# Shaping a minibinder against a nuclear transport factor 2 family protein

The target was a nuclear transport factor 2 family protein from Bacteroidota, or possibly one domain of it. Its site consisted mostly of loops, where aromatic side chains lay among lysines and glycines.

Target sequence: MKQIKQTIEAFVKGGDTNDKELLDKVVHPAYQNIQDGFFKEKGIYVISKTEYLDLVDKKTFGGSPRTIHYESLEQMGNIAIAKVVLESKYLKFFSTIVSVFESDRWLVISNIPIVEIKEPIA

Starting minibinder, 63 residues: QSFSSMSEKDKKEIVKLLKKLFKKMEKPISQDGIAMVVREVAKKFGIDKLGSLFQKAFKIAQQ

Co-folded model of the target and the binder:
Amino acid sequence: MKQIKQTIEAFVKGGDTNDKELLDKVVHPAYQNIQDGFFKEKGIYVISKTEYLDLVDKKTFGGSPRTIHYESLEQMGNIAIAKVVLESKYLKFFSTIVSVFESDRWLVISNIPIVEIKEPIA
Amino acid sequence: QSFSSMSEKDKKEIVKLLKKLFKKMEKPISQDGIAMVVREVAKKFGIDKLGSLFQKAFKIAQQ
Repeated sequence: MKQIKQTIEAFVKGGDTNDKELLDKVVHPAYQNIQDGFFKEKGIYVISKTEYLDLVDKKTFGGSPRTIHYESLEQMGNIAIAKVVLESKYLKFFSTIVSVFESDRWLVISNIPIVEIKEPIA
Repeated sequence: QSFSSMSEKDKKEIVKLLKKLFKKMEKPISQDGIAMVVREVAKKFGIDKLGSLFQKAFKIAQQ
């Protein structure tokens, strides 16, 4: 449980700080980000590890600190599923994050985000 | 209402404002920076369903 959370938090921090090298260490080679409406257009989008690291490195994605709230964290052997709410100043992410234990370490293998813009201040 | 449901006149006005605001911002523009601009524009034009406005703004910010 603690090591799984440490891996997830490094994954989030890697995006938040545009740290491609940190992401490379904690993201599984078979990683897929699976997203409905990839900010730009409707439809199902699948983003590989290489693509995600490039988007973060170019600062197209990430770049703002996010808090992490765990709605659930379930482990089934070498697979862990976390449902989290991530929050930056203007964005809220409802993510399902899948991690796997392989070669004596936990790695993030999938992220399935729903992203919302926080409501305007009235 | 949403950006996509607005008149073509209002859509063009909104696009002009987005371009103006993004021109003033340090590049590259982060997702959070786009969200900030979208919130301001949405408030100005009474947009309460932000998905289509954000998608349009994200496309413009990358141009």

All structures and binding effects described here were inferred by computation, not observed. Each step made substitutions in the reference, meaning the best binder up to that point.

## Binder helices 2 and 3

Step 1 changed Q to V at position 31, in helix 2, and was predicted to be neutral. Neither the polar glutamine nor the small hydrophobic valine gave a reliable placement on the target, so the start remained the reference.

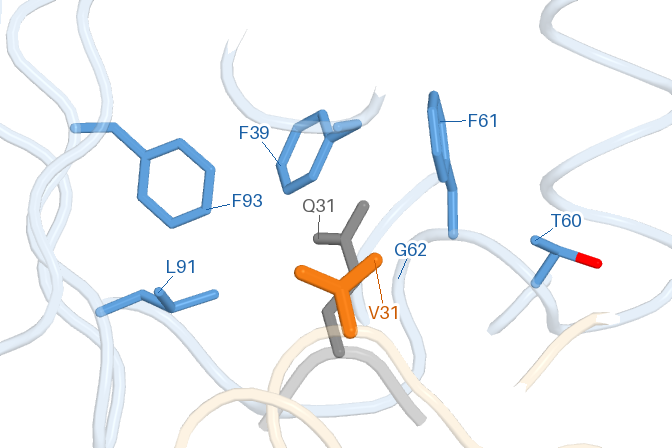
Q to V at position 31 is shown near target F39, F61 and L91, with the old side chain gray, the new one orange and target residues blue. In every panel, a dashed line is a polar contact in that particular model; the text follows the consensus of the predictions, so the two can differ.

Step 2 combined D to I at position 32 and M to Y at position 36, in helix 2, with F to I at position 54, in helix 3. It ranked lower. A charge was removed and an aromatic ring changed helices, but without a dependable pose, contacts could not explain the loss.

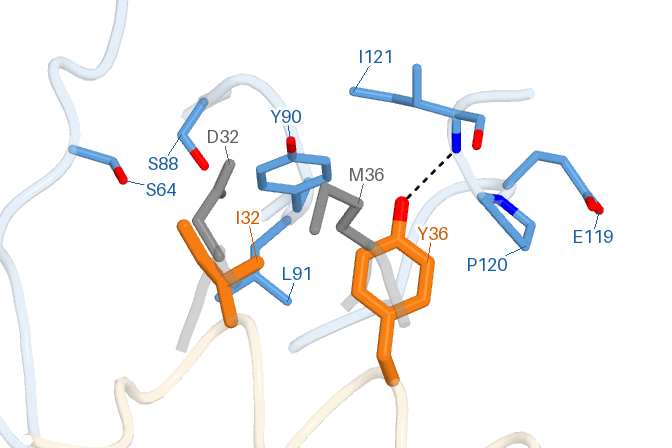
D to I at position 32 and M to Y at position 36 appear near target S88, Y90 and P120.

In step 3, A to E at position 35 (helix 2) and Q to F at position 62 (helix 3) were expected to reduce affinity. Both added bulk and one added charge, but the binding mode stayed unresolved.

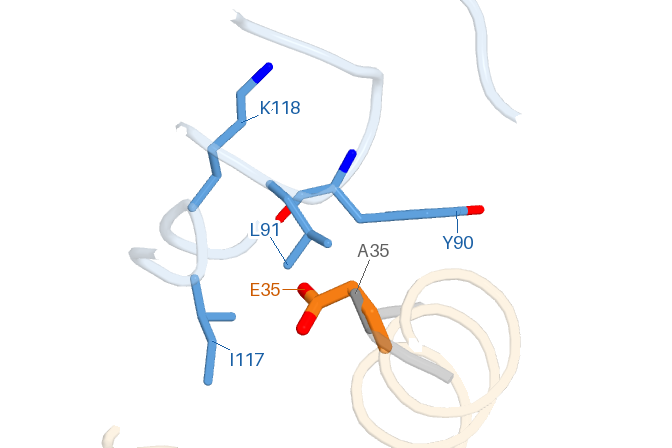
A to E at position 35 is drawn with target Y90, L91 and I117.

Step 4 made D to L at position 32 and R to V at position 39, in helix 2, plus L to W at position 50, in helix 3. The set was predicted to be deleterious. Trading charges for hydrophobic surface did not settle the binder's position.

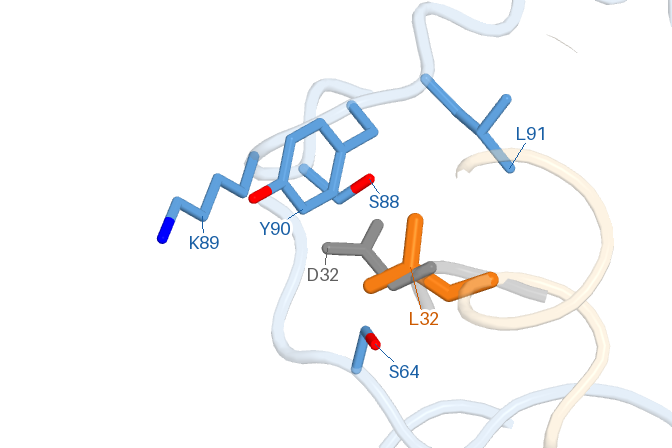
D to L at position 32 is shown beside target S64, S88 and Y90.

Step 5, F to V at position 58 in helix 3, ranked about the same. With the pose still uncertain, this said little about the ring's value in a formed interface.

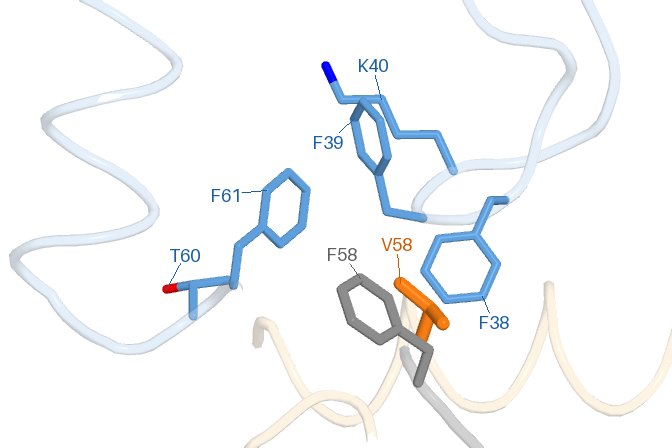
F to V at position 58 appears with target F39, T60 and F61.

Step 6 brought Q to D at position 31, D to M at position 32 and F to W at position 54, and ranked lower. Shifting the acid and enlarging the ring yielded no trustworthy contacts.

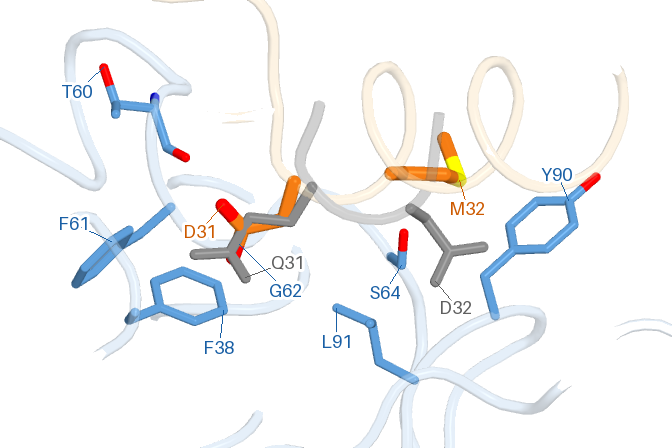
Q to D at position 31 and D to M at position 32 are drawn near target F61, S64 and Y90.

Step 7 joined I to V at loop position 29 with Q to H at position 31 and R to P at position 39. Affinity was expected to fall. Proline, lacking a backbone NH, may have disturbed helix 2, although the placement was too doubtful to interpret.

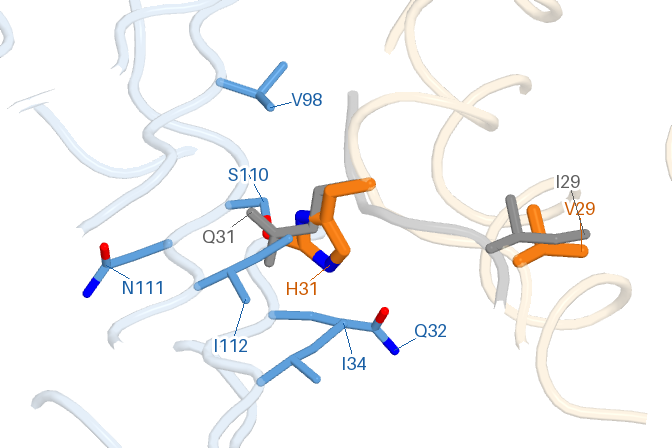
I to V at position 29 and Q to H at position 31 appear near target I34, V98 and I112, with the old binder overlaid on the new pose.

Step 8 paired R to P at position 39 with L to A at position 50 and was predicted to be deleterious. No clear pose emerged, and either the proline or the loss of hydrophobic bulk could have contributed. The reference was still the start.

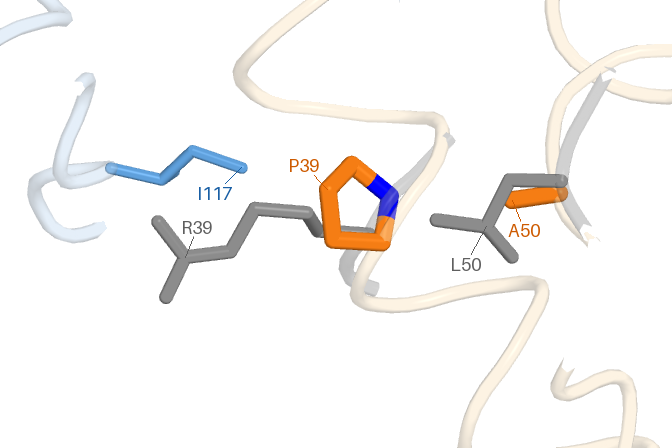
R to P at position 39 and L to A at position 50 are shown with target I117, the old binder overlaid on the new pose.

In step 9, with Q to L at position 31 and Q to N at position 62, the modelled interface improved. The binder now had a defined pose, in which its L31 rested against target F39 and F61 while its N62 only grazed target T60. Leucine may have reached aromatic rings that the shorter valine could not, and suited them better than glutamine, aspartate or histidine. Neither substitution was tested alone, and both entered the reference.

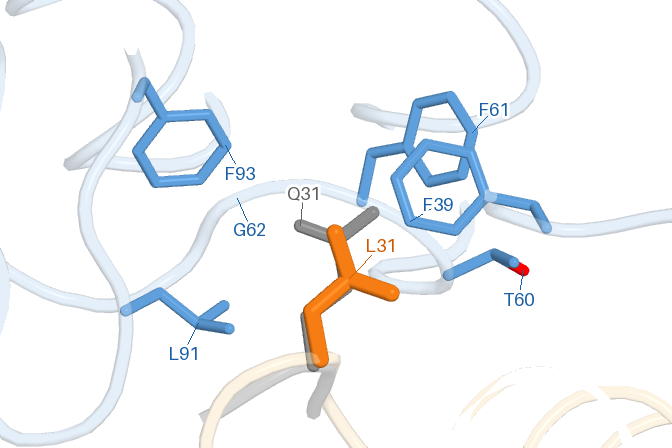
Q to L at position 31 is drawn among target F39, F61 and L91.

## The edges of the interface

Step 10 changed only R to L at position 39, which was expected to enhance affinity and was kept. Arginine had lain against target Y90, I117 and P120, whereas leucine retained Y90 and I117. Elsewhere, binder D32 gained contact with target K89, and binder Q55 met target K40 and hydrogen-bonded to its backbone. An uncharged, helix-favoring side chain plausibly suited this hydrophobic patch. Valine and proline favor helices less, though they had been tried only in combinations without a settled pose.

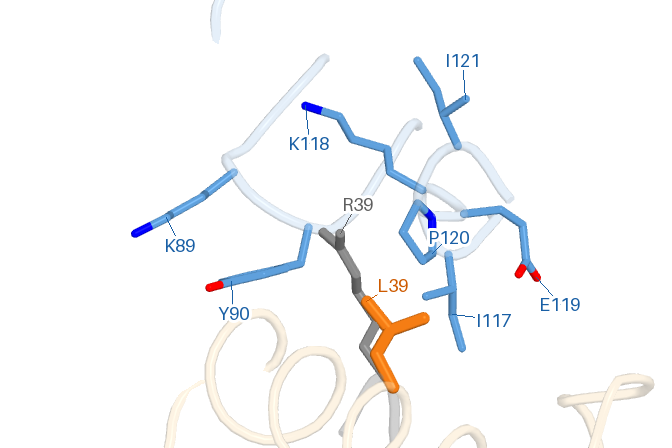
R to L at position 39 appears beside target Y90, I117 and P120.

Step 11 made two loop substitutions, S to L at position 30 and K to E at position 49. It ranked higher and became the reference. Serine had merely brushed target G62 and S64, while leucine nestled against target K59 and G63. Position 49 had no lasting contact in either form, so the likelier, though unisolated, cause was leucine covering the lysine's hydrocarbon stem and the glycine's backbone.

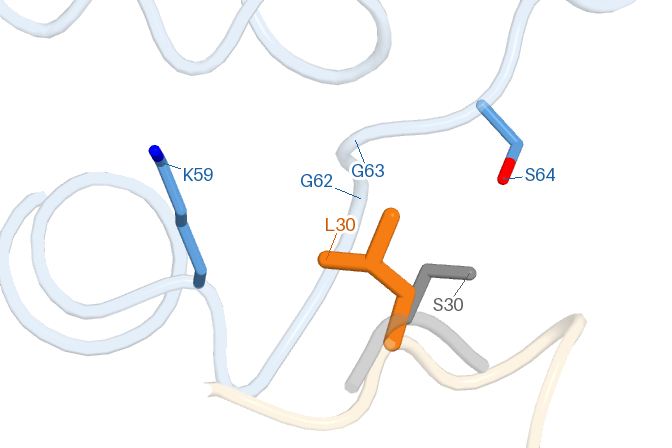
S to L at position 30 is shown with target K59, G62, G63 and S64.

## Helix 3 and the target loop around K40

Step 12 combined M to L at loop position 25 with Q to P at position 55, in helix 3, and ranked far lower. Binder M25 had made no steady contact, but Q55 had leaned on target K40 and hydrogen-bonded to the backbones of G37 and K40. The variant lost its defined pose. Proline could not supply those bonds and may also have bent the helix.

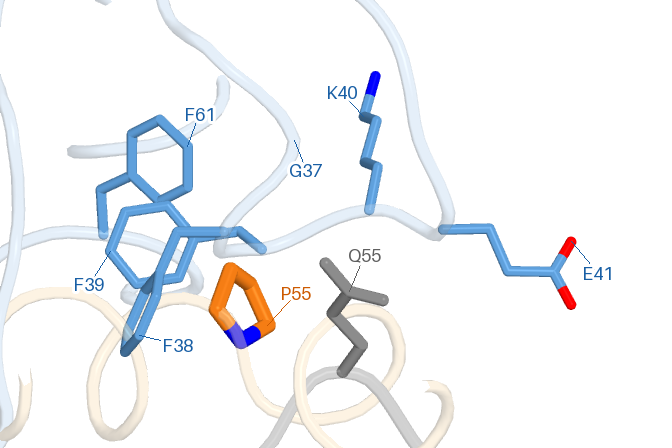
Q to P at position 55 appears near target G37 and K40, with the variant overlaid on the earlier pose.

Step 13 made K to E at position 19 and K to A at position 23, both in helix 1, along with Q to P at position 55. The modelled interface deteriorated sharply, and the placement again became unreliable. Neither lysine had consistently touched the target. The shared proline was therefore the probable cause in both steps, though lost bonds could not be separated from helix distortion. Neither variant was kept.

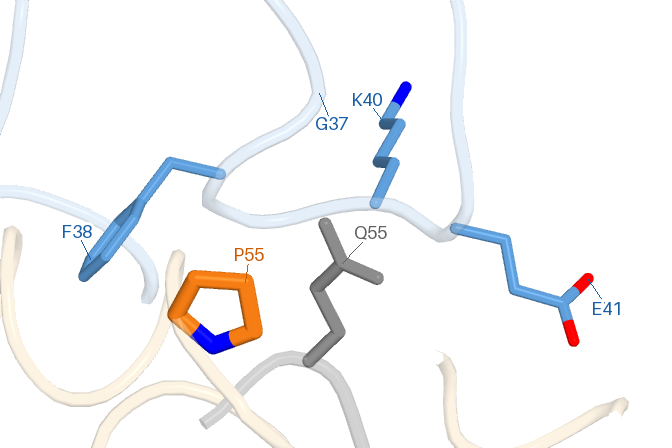
Q to P at position 55 is drawn with target G37, F38, K40 and E41, the variant superposed on the earlier pose.

## Helix 2 and the scaffold behind the interface

Step 14, E to K at position 13 in helix 1 with E to P at loop position 26, was predicted to be neutral. Neither position engaged the target steadily before or after, which fit the outcome, and the reference stood.

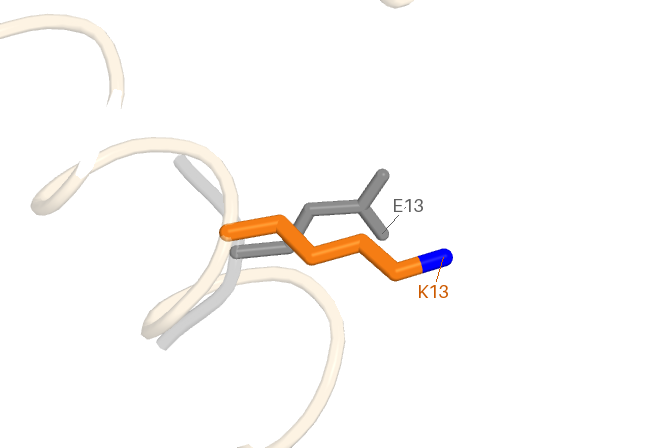
E to K at position 13 is shown with no target residue near enough to draw.

Step 15 introduced F to Y at position 3 and E to P at position 26, both in loops, and A to G at position 42, in helix 2. The trio was predicted to be beneficial and was carried forward. None of these residues, old or new, held a persistent target contact, so contacts did not explain the gain.

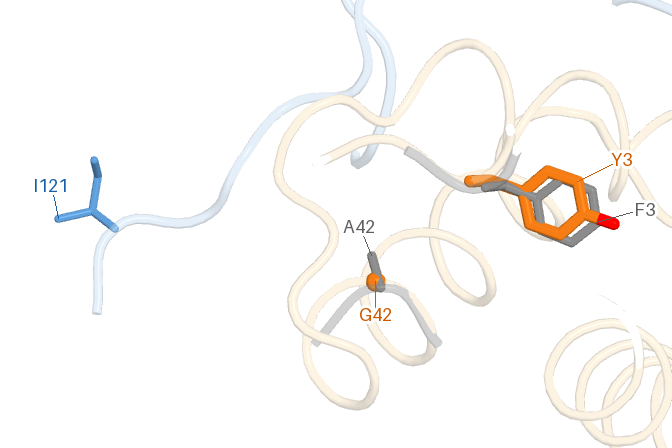
A to G at position 42 and F to Y at position 3 appear with target I121.

Step 16 combined L to E at position 17 and K to A at position 23, in helix 1, with L to R at position 39. It ranked lower and was dropped. Binder L39 had touched target Y90, I117 and E119. Arginine kept only Y90 of these, adding a hydrogen bond to the backbone of target K118. Binder L31 also exchanged target F61 for L91, and binder Q55 gained target F38. The result agreed with step 10, although the helix 1 substitutions, which made no stable target contact, might have affected the fold.

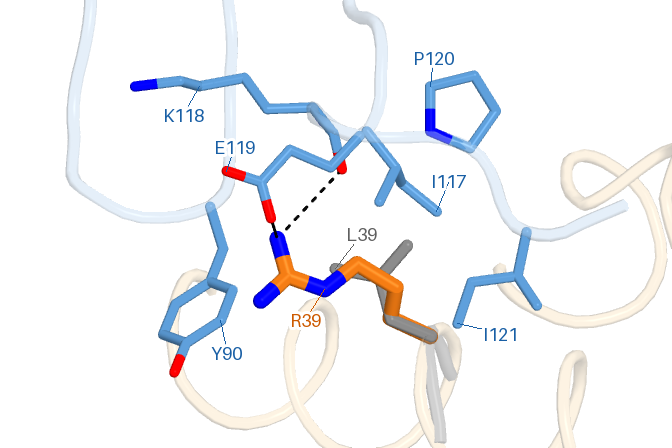
L to R at position 39 is drawn beside target Y90, I117, K118 and E119.

## The interface as a whole

The best design came from step 15 and also carried the substitutions of steps 9, 10 and 11. It ranked far above the start, with a confidently predicted interface.

Final sequence: QSYSSMSEKDKKEIVKLLKKLFKKMPKPILLDGIAMVVLEVGKKFGIDELGSLFQKAFKIANQ

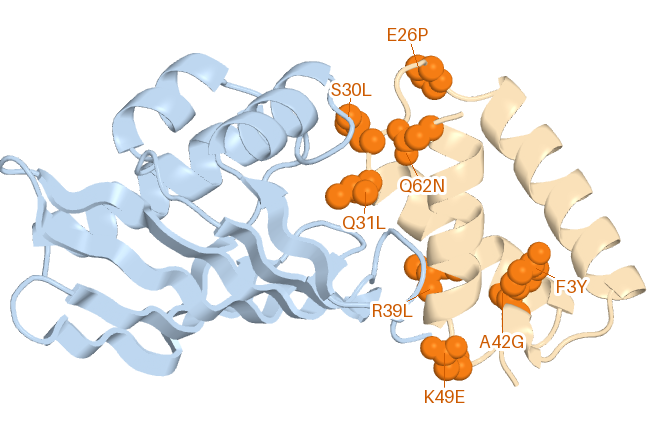
The final complex shows the target in pale blue, the binder in pale orange and side chains that differ from the start as orange spheres.

The predictions favored leucine at three binder positions: 31 against target F39 and F61, 39 against target Y90 and I117, and 30 against target K59 and G63. Only at position 39 was that preference isolated.

Unchanged hydrophobic residues completed the face. Binder F54 and F58 met the target's aromatic cluster of F38, F39 and F61. Binder A35, V38, L50 and F54 surrounded target I117, while binder A35 and M36 covered target Y90.

The favored design also kept polar side chains able to bond to target loops. Binder Q55 reached the backbones of target G37 and K40, and binder D32 reached target S88 and the backbone of Y90.

The predictions argued against arginine at binder position 39 and, from combined substitutions only, against replacing D32, putting a charge at 35, or placing proline at helical positions 39 and especially 55.